Interviewer: How does a nanobody grip a mostly helical surface where acidic side chains sit among hydrophobic ones?

Designer: It has to cover the greasy groups while leaving the charges paired or in water. That is the problem posed by this site on an anti-anti-sigma factor from Vibrio. Every structure and outcome here is computed, and none is measured.

Interviewer: The target sequence, possibly a single domain, is: MFTLNESLDISNVVDCKVQYQEWLQQATPLVIDATHVSRVDAAGIQLLVSFVESARLAERDIRLENISEALQEGIDVLGLERWFMESQDATRKT

The starting nanobody is: QVQLVESGGGSVQAGGSLRLSCAASGYTASIYQVAWFRQAPGKGDERVAVITRKSGVTNYADSVKGRFTISQDNAKNTVYLQMNSLKPEDTALYYCASAERLVGGSQYDNWGQGTQVTVSS

Predicted structure:
């Protein structure tokens, strides 16, 4: 499980990307936990989109769990509700 | 606290149609999305359809796409599942769930008890 920090924003996207890439090398289950996310911006949400898209292109199931109120608001403002709903459903084969 | 009550289940021949209802009560303003699930004998739960309350964004499982339609009447706090071209494989307990946020899996806040749908060949 990869747990996102409280800040999913421009100040944290580089560190978040590095931590995610290291986590993937540990062959852990692809679950992203958003429980603690309290500050978001467009850069942070776009990074999260890139995490999900990269896993989908590699044909690996990835789930985004425990979406916080702040993250949900950011997803709504950016018009990404459908994209996230479809990306989760599209990664579930058999 | 949100309570969900399903209705509209029953028995139907293959190729037939049914319309299920999920009536919400309580703090319905807190509902962000509603989903329909089904549980077939000896199988795990499957999320067959989902709709967001405010924007009306929908998504469907591949197994029902083109045959099932989720819709809502927010004035009645009710979500519907129109099931057309039913197959014996669609036989299951159908139940609805609601969440205050977008859910990527089965982490819904409230669950109904379900309504049985039986499709005979």

With each chain numbered sequentially, how do they meet?

Designer: The binder's CDR1 hydrogen-bonds through Tyr32 to target Gln72, Asp76 and Glu81. CDR2 lies over target Arg82, Met85 and Glu86, while CDR3 sets Leu102 against target Ile67, Phe84 and Met85. Each trial mutates the parent, meaning the best design so far.

Interviewer: The first trial is Asn59Tyr, in CDR2. Is the predicted binder stronger or weaker?

Designer: Stronger. Binder Asn59 packs against target Met85 and Glu86 and hydrogen-bonds to the Met85 backbone. Tyrosine keeps the packing, while binder Arg47 takes over the backbone bond. Binder Tyr32 and Ser55 lose their bonds to target Glu81, but the ring's broader cover of this helix may outweigh that. This becomes the parent.

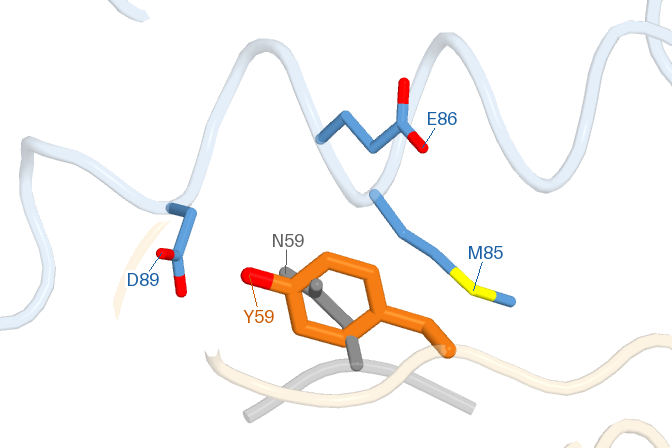
Asn59Tyr beside target Met85, Glu86 and Asp89, with the old side chain gray, the new one orange and target residues blue. Each close-up shows one of several predicted models, with close polar atoms joined by dashes; the text follows the consensus of the predictions, so the two can differ.

Interviewer: Would swapping the parent for Val103Ser/Ser106Ala, in CDR3, improve predicted binding?

Designer: No, it's a lateral change. Binder Val103 only grazes target Phe84, as binder Ser106 does target Arg92, and neither replacement makes a lasting contact. There seems to be little to lose, and the parent stays.

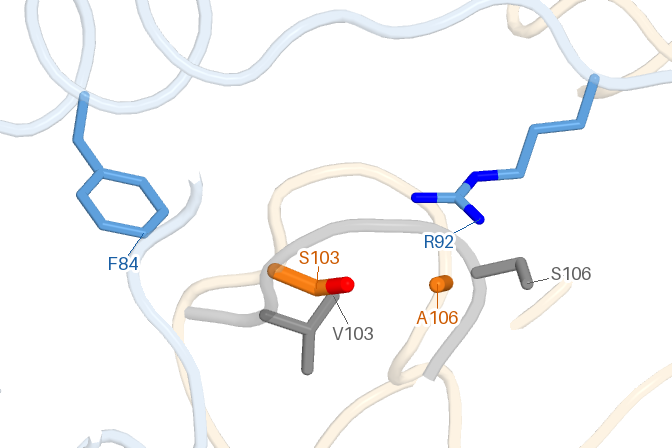
Val103Ser/Ser106Ala, with target Phe84 and Arg92.

Interviewer: What's the predicted effect of Val57Arg/Leu102Met?

Designer: Negative, and heavily so. In the parent, binder Val57 rests on target Glu81 and Arg82. Binder Leu102 nestles among target Gln72, Ile75, Phe84 and Met85, its backbone bonded to Gln72. The mutant has no reliable placement on the target. With both CDR2 and CDR3 altered, neither mutation can be singled out.

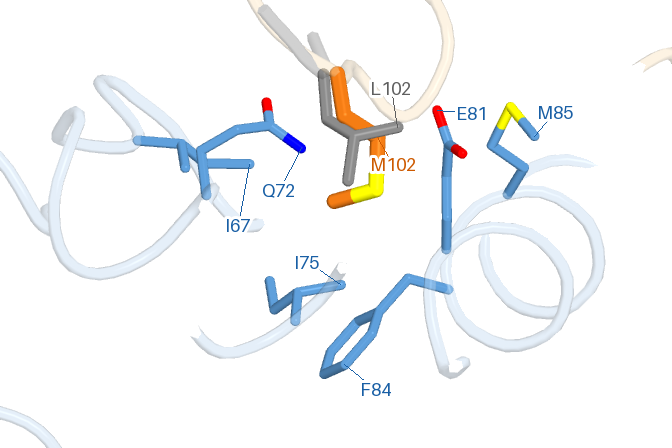
Leu102Met, with target Gln72, Ile75, Phe84 and Met85.

Interviewer: With Tyr32Ala, in CDR1, do you expect a stronger or weaker binder?

Designer: Weaker. Binder Tyr32 both packs against and hydrogen-bonds to target Gln72 and Asp76, a helical turn apart. Alanine has neither the ring nor the hydroxyl, and the model can't settle on a binding arrangement. That suggests the tyrosine helps position the nanobody, so it stays.

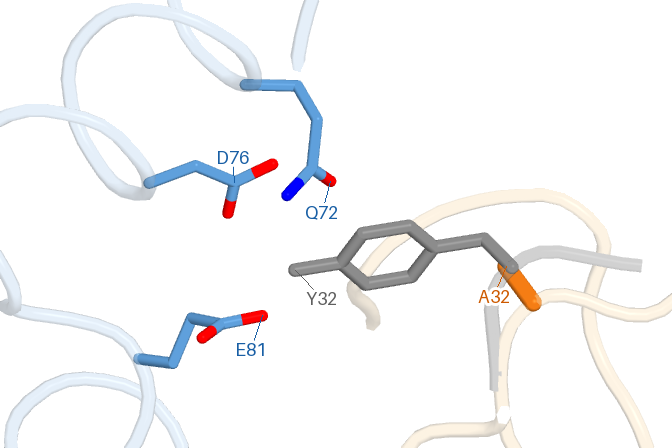
Tyr32Ala, with target Gln72, Asp76 and Glu81.

Interviewer: Would Tyr32His/Val103Leu be a predicted improvement on the parent?

Designer: No, a setback. Binder His32 keeps the packing and hydrogen bond with target Gln72 but loses Asp76, plausibly because it is shorter than tyrosine. Binder Leu103 finds no stable partner, and Ser55 regains its bond to target Glu81. The loss of Asp76 is a reasonable suspect, though the second mutation may contribute.

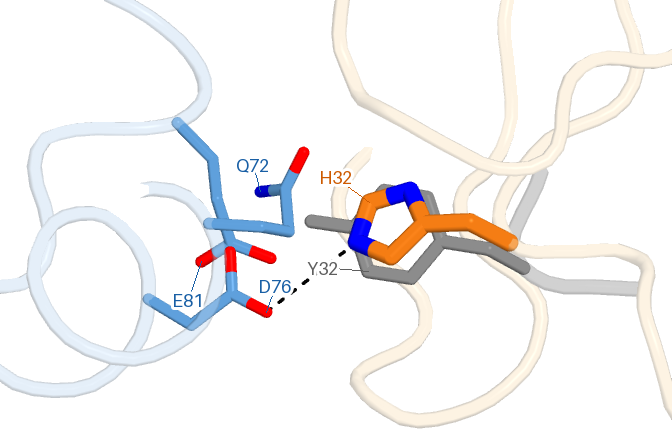
Tyr32His, with target Gln72, Asp76 and Glu81.

Interviewer: What does Tyr32Asn/Thr58Leu do to modelled binding?

Designer: The effect is negative. Binder Asn32 merely brushes target Gln72 and misses Asp76. In CDR2, Leu58 keeps the bond that Thr58 makes to target Arg82, since it comes from the binder's backbone. This trial doesn't separate the mutations, but each smaller residue at position 32 gives up tyrosine's span across the helix. The parent is unchanged.

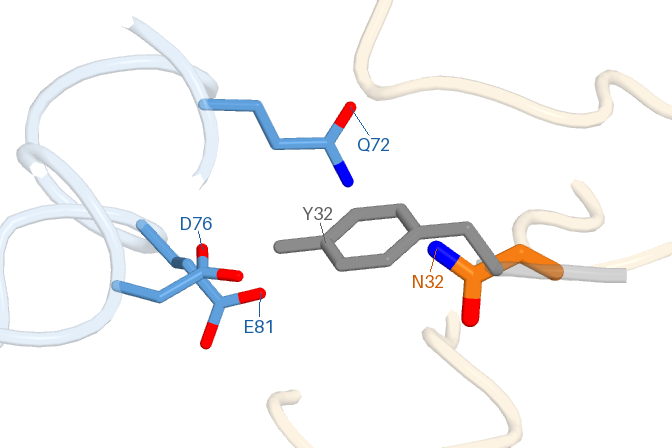
Tyr32Asn, with target Gln72, Asp76 and Glu81.

Interviewer: Take Ser55Arg/Gly105Thr, in CDR2 and CDR3. Stronger or weaker in the prediction?

Designer: Stronger. Binder Ser55 hardly reaches target Glu81, whereas arginine lays its long chain against that residue and forms a salt bridge. Binder Thr105 lightly touches target Gln88 and Asp89, where glycine has no regular contact. The charge pair is an appealing explanation, but the nanobody also shifts, and the credit can't be divided. Both mutations enter the parent.

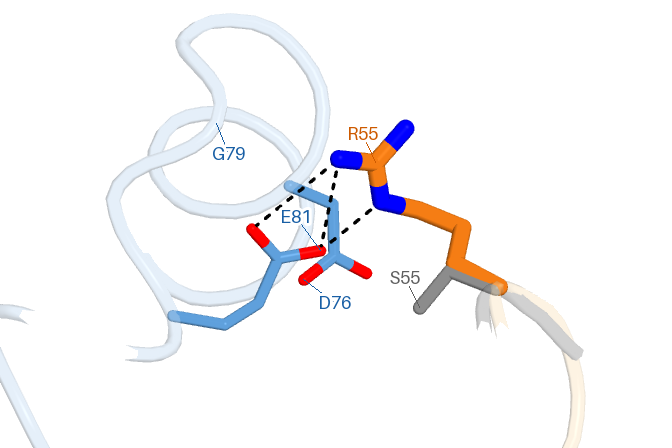
Ser55Arg, with target Asp76, Gly79 and Glu81.

Interviewer: Does moving to Val57Gln improve the computed binding?

Designer: No, it's a step back. Binder Val57 packs on both target Glu81 and Arg82, while glutamine keeps only Glu81. The nearby binder Arg55 also stops packing against Glu81. A longer side chain may disturb the fit of CDR2 along this helix, so valine stays.

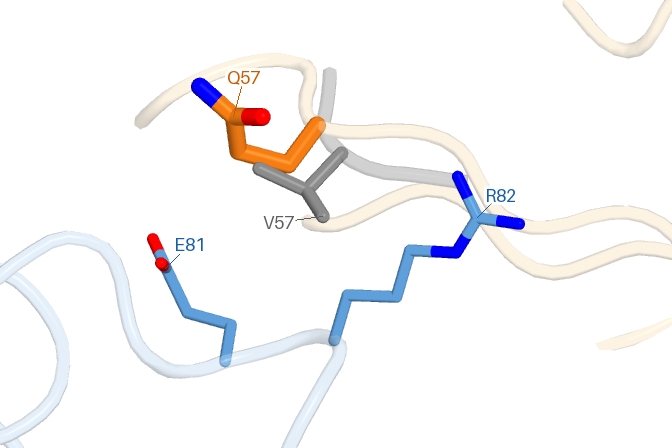
Val57Gln, with target Glu81 and Arg82.

Interviewer: And the predicted effect of Arg55His/Tyr59Asn?

Designer: Negative, by a wide margin. Binder His55 only skims target Asp76 and Glu81, and the salt bridge is gone. In this parent, binder Tyr59 covers target Arg82, Met85, Glu86 and Asp89 and hydrogen-bonds to Asp89, whereas asparagine retains just the Met85 packing. Either loss could matter, and neither mutation is kept.

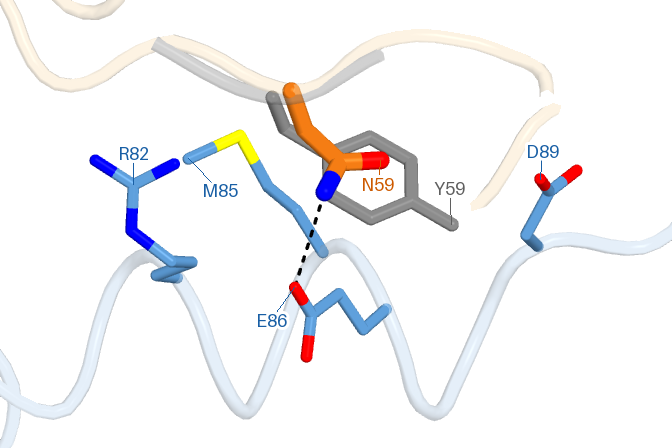
Tyr59Asn, with target Arg82, Met85, Glu86 and Asp89.

Interviewer: If Leu102Phe is made, would you call the modelled binder stronger or weaker?

Designer: Much weaker. Binder Phe102 keeps the backbone bond to target Gln72 and the packing on Ile75 and Met85, but trades packing on Gln72 and Phe84 for Ile67 and Glu81. Next door, binder Arg101 comes off target Glu69. My inference is that a rigid, flat ring fits this hydrophobic patch less well than branched leucine, which stays.

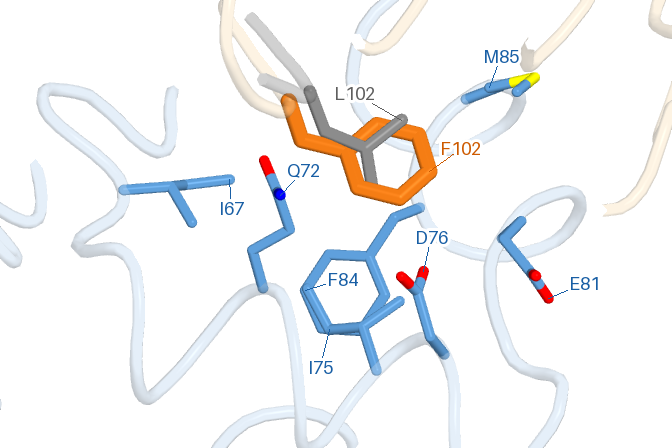
Leu102Phe, with target Ile67, Gln72, Ile75, Glu81, Phe84 and Met85.

Interviewer: Is Val103Met predicted to improve on the parent?

Designer: No, it's a setback. Binder residue 103 exchanges a faint contact with target Phe84 for an equally faint one with Gln88. The nanobody shifts, binder Tyr59 loses its bond to target Asp89, and binder Leu102 stops packing on target Gln72. The cost appears to be indirect, and the parent stands.

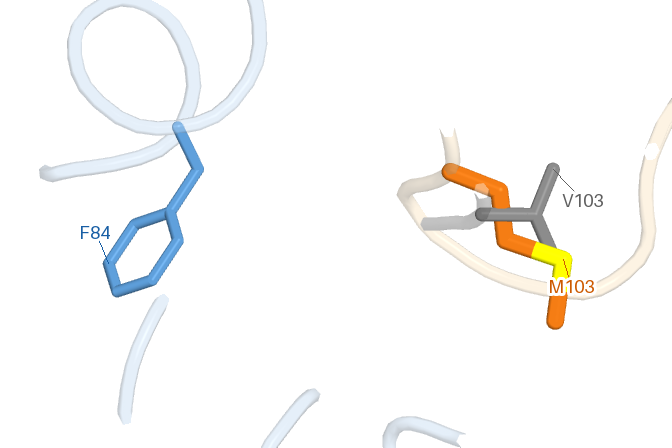
Val103Met, with target Phe84.

Interviewer: What effect do you expect from Val57Lys?

Designer: A negative one. Lysine might seem a natural partner for target Glu81, but it only grazes that residue and Gly79, giving up valine's packing. The binder moves: its Arg55 leaves target Glu81 to pair with Glu73, and its Thr58 loses the backbone bond to target Arg82. The added charge forms no salt bridge of its own, and we keep valine.

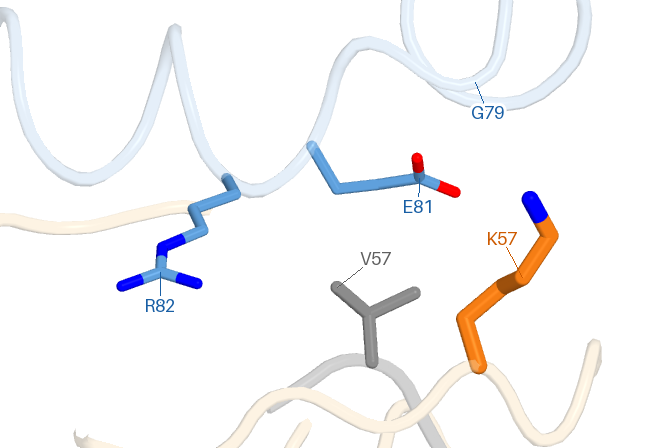
Val57Lys, with target Gly79, Glu81 and Arg82.

Interviewer: How about Val57Leu: stronger or weaker, as computed?

Designer: Far weaker. Binder Leu57 touches target Glu81 but loses Arg82. Binder Arg55 no longer packs on Glu81, nor binder Tyr32 on target Asp76. Polar, charged and hydrophobic replacements all fall short, which points to valine's compact shape, though the contacts don't explain why leucine costs so much. The parent stays.

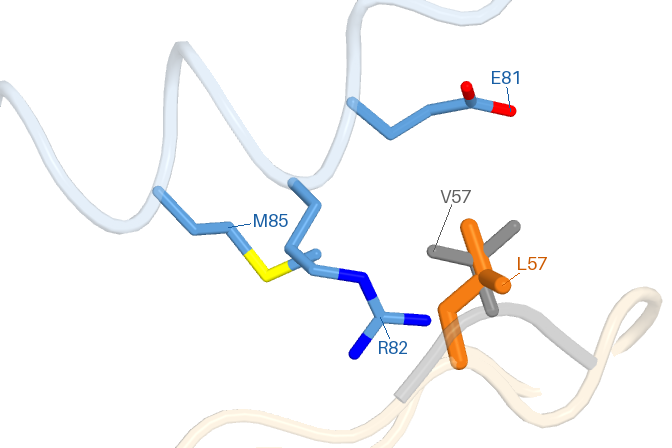
Val57Leu, with target Glu81, Arg82 and Met85.

Interviewer: Would replacing the parent with Ser106Trp improve predicted binding?

Designer: Yes, an improvement. Binder Ser106 has no consistent contact, and tryptophan itself only brushes target Ala90. Around it, however, binder Thr105 gains hydrogen bonds to the backbone of target Gln88 and Ala90. Binder Arg101 also packs on target Ile67, although binder Leu102 loses target Phe84. The bulky ring may help by settling CDR3 into a useful shape. This is the new parent.

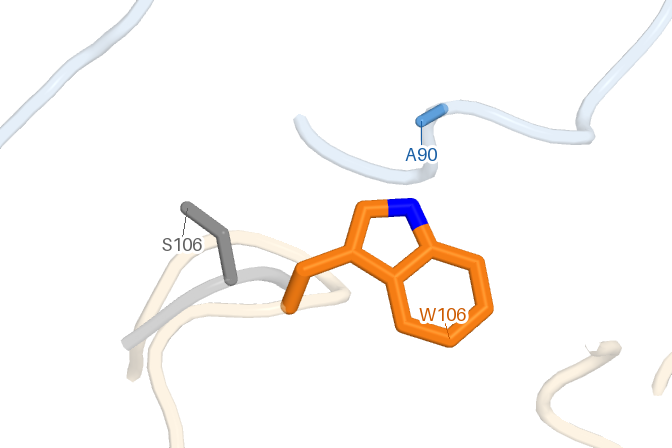
Ser106Trp, with target Ala90.

Interviewer: How does Gly104Thr affect modelled binding?

Designer: Negatively, and the drop is large. Binder Gly104 has no steady partner, while threonine bonds to the backbone of target Leu64 and packs on Gln88. Other contacts appear too, but binder Thr105 loses its bonds to target Gln88 and Ala90, and binder Leu102 its packing on target Gln72. Glycine may permit a loop conformation that threonine cannot adopt, so it stays.

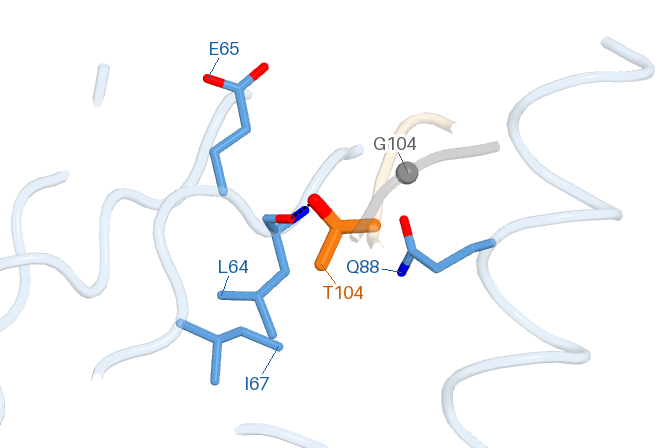
Gly104Thr, with target Leu64, Glu65, Ile67 and Gln88.

Interviewer: With Trp106 in the parent, is Leu102Phe predicted to be stronger or weaker?

Designer: Much weaker again. Binder Phe102 adds target Ile67, Glu81 and Phe84 to its contacts but stops packing on Gln72, and binder Arg101 lifts off target Ile67 and Glu69. In both parents the ring seems to unseat its neighbor, so touching more of the target needn't mean a better fit. Leucine stays.

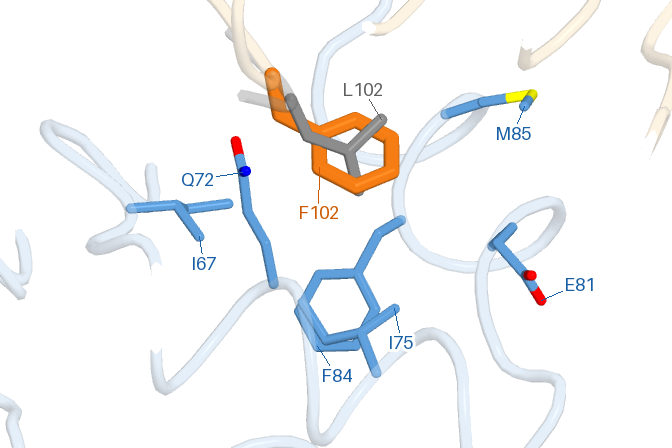
Leu102Phe, with target Ile67, Gln72, Ile75, Glu81, Phe84 and Met85.

Interviewer: Which design comes out best overall?

Designer: The one carrying Ser55Arg/Asn59Tyr/Gly105Thr/Ser106Trp. It is predicted to bind far better than the starting nanobody, and its interface is modelled with confidence.

Its sequence is: QVQLVESGGGSVQAGGSLRLSCAASGYTASIYQVAWFRQAPGKGDERVAVITRKRGVTYYADSVKGRFTISQDNAKNTVYLQMNSLKPEDTALYYCASAERLVGTWQYDNWGQGTQVTVSS

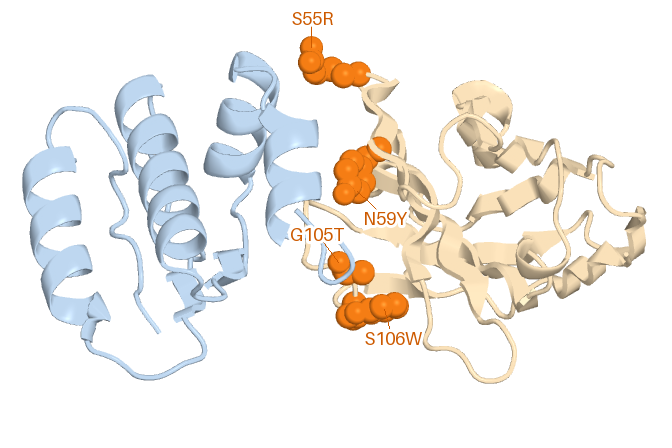
The whole final complex, with the target pale blue, the binder pale orange and side chains that differ from the start as orange spheres.

Interviewer: So what does this target want from a binder?

Designer: The predictions favor side chains that match its helices in both reach and shape. Binder Tyr32 spans target Gln72 and Asp76, and binder Tyr59 covers target Arg82, Met85, Glu86 and Asp89, each supplying a ring for packing and a hydroxyl for hydrogen bonding. A long, positive residue at binder position 55 pairs with target Glu81, with a compact valine nearby at 57.

In CDR3, they favor leucine at 102 against target Gln72, Ile75 and Met85, with Arg101 lying along target Ile67 to Glu69. They also favor glycine at 104, and tryptophan at 106 alongside a Thr105 that bonds to the target backbone at Gln88 and Ala90.

The changes they argue against are smaller residues at binder position 32, longer ones at 57, phenylalanine at 102, methionine at 103 and threonine at 104. On this surface, a new contact is best judged together with what its neighbors give up.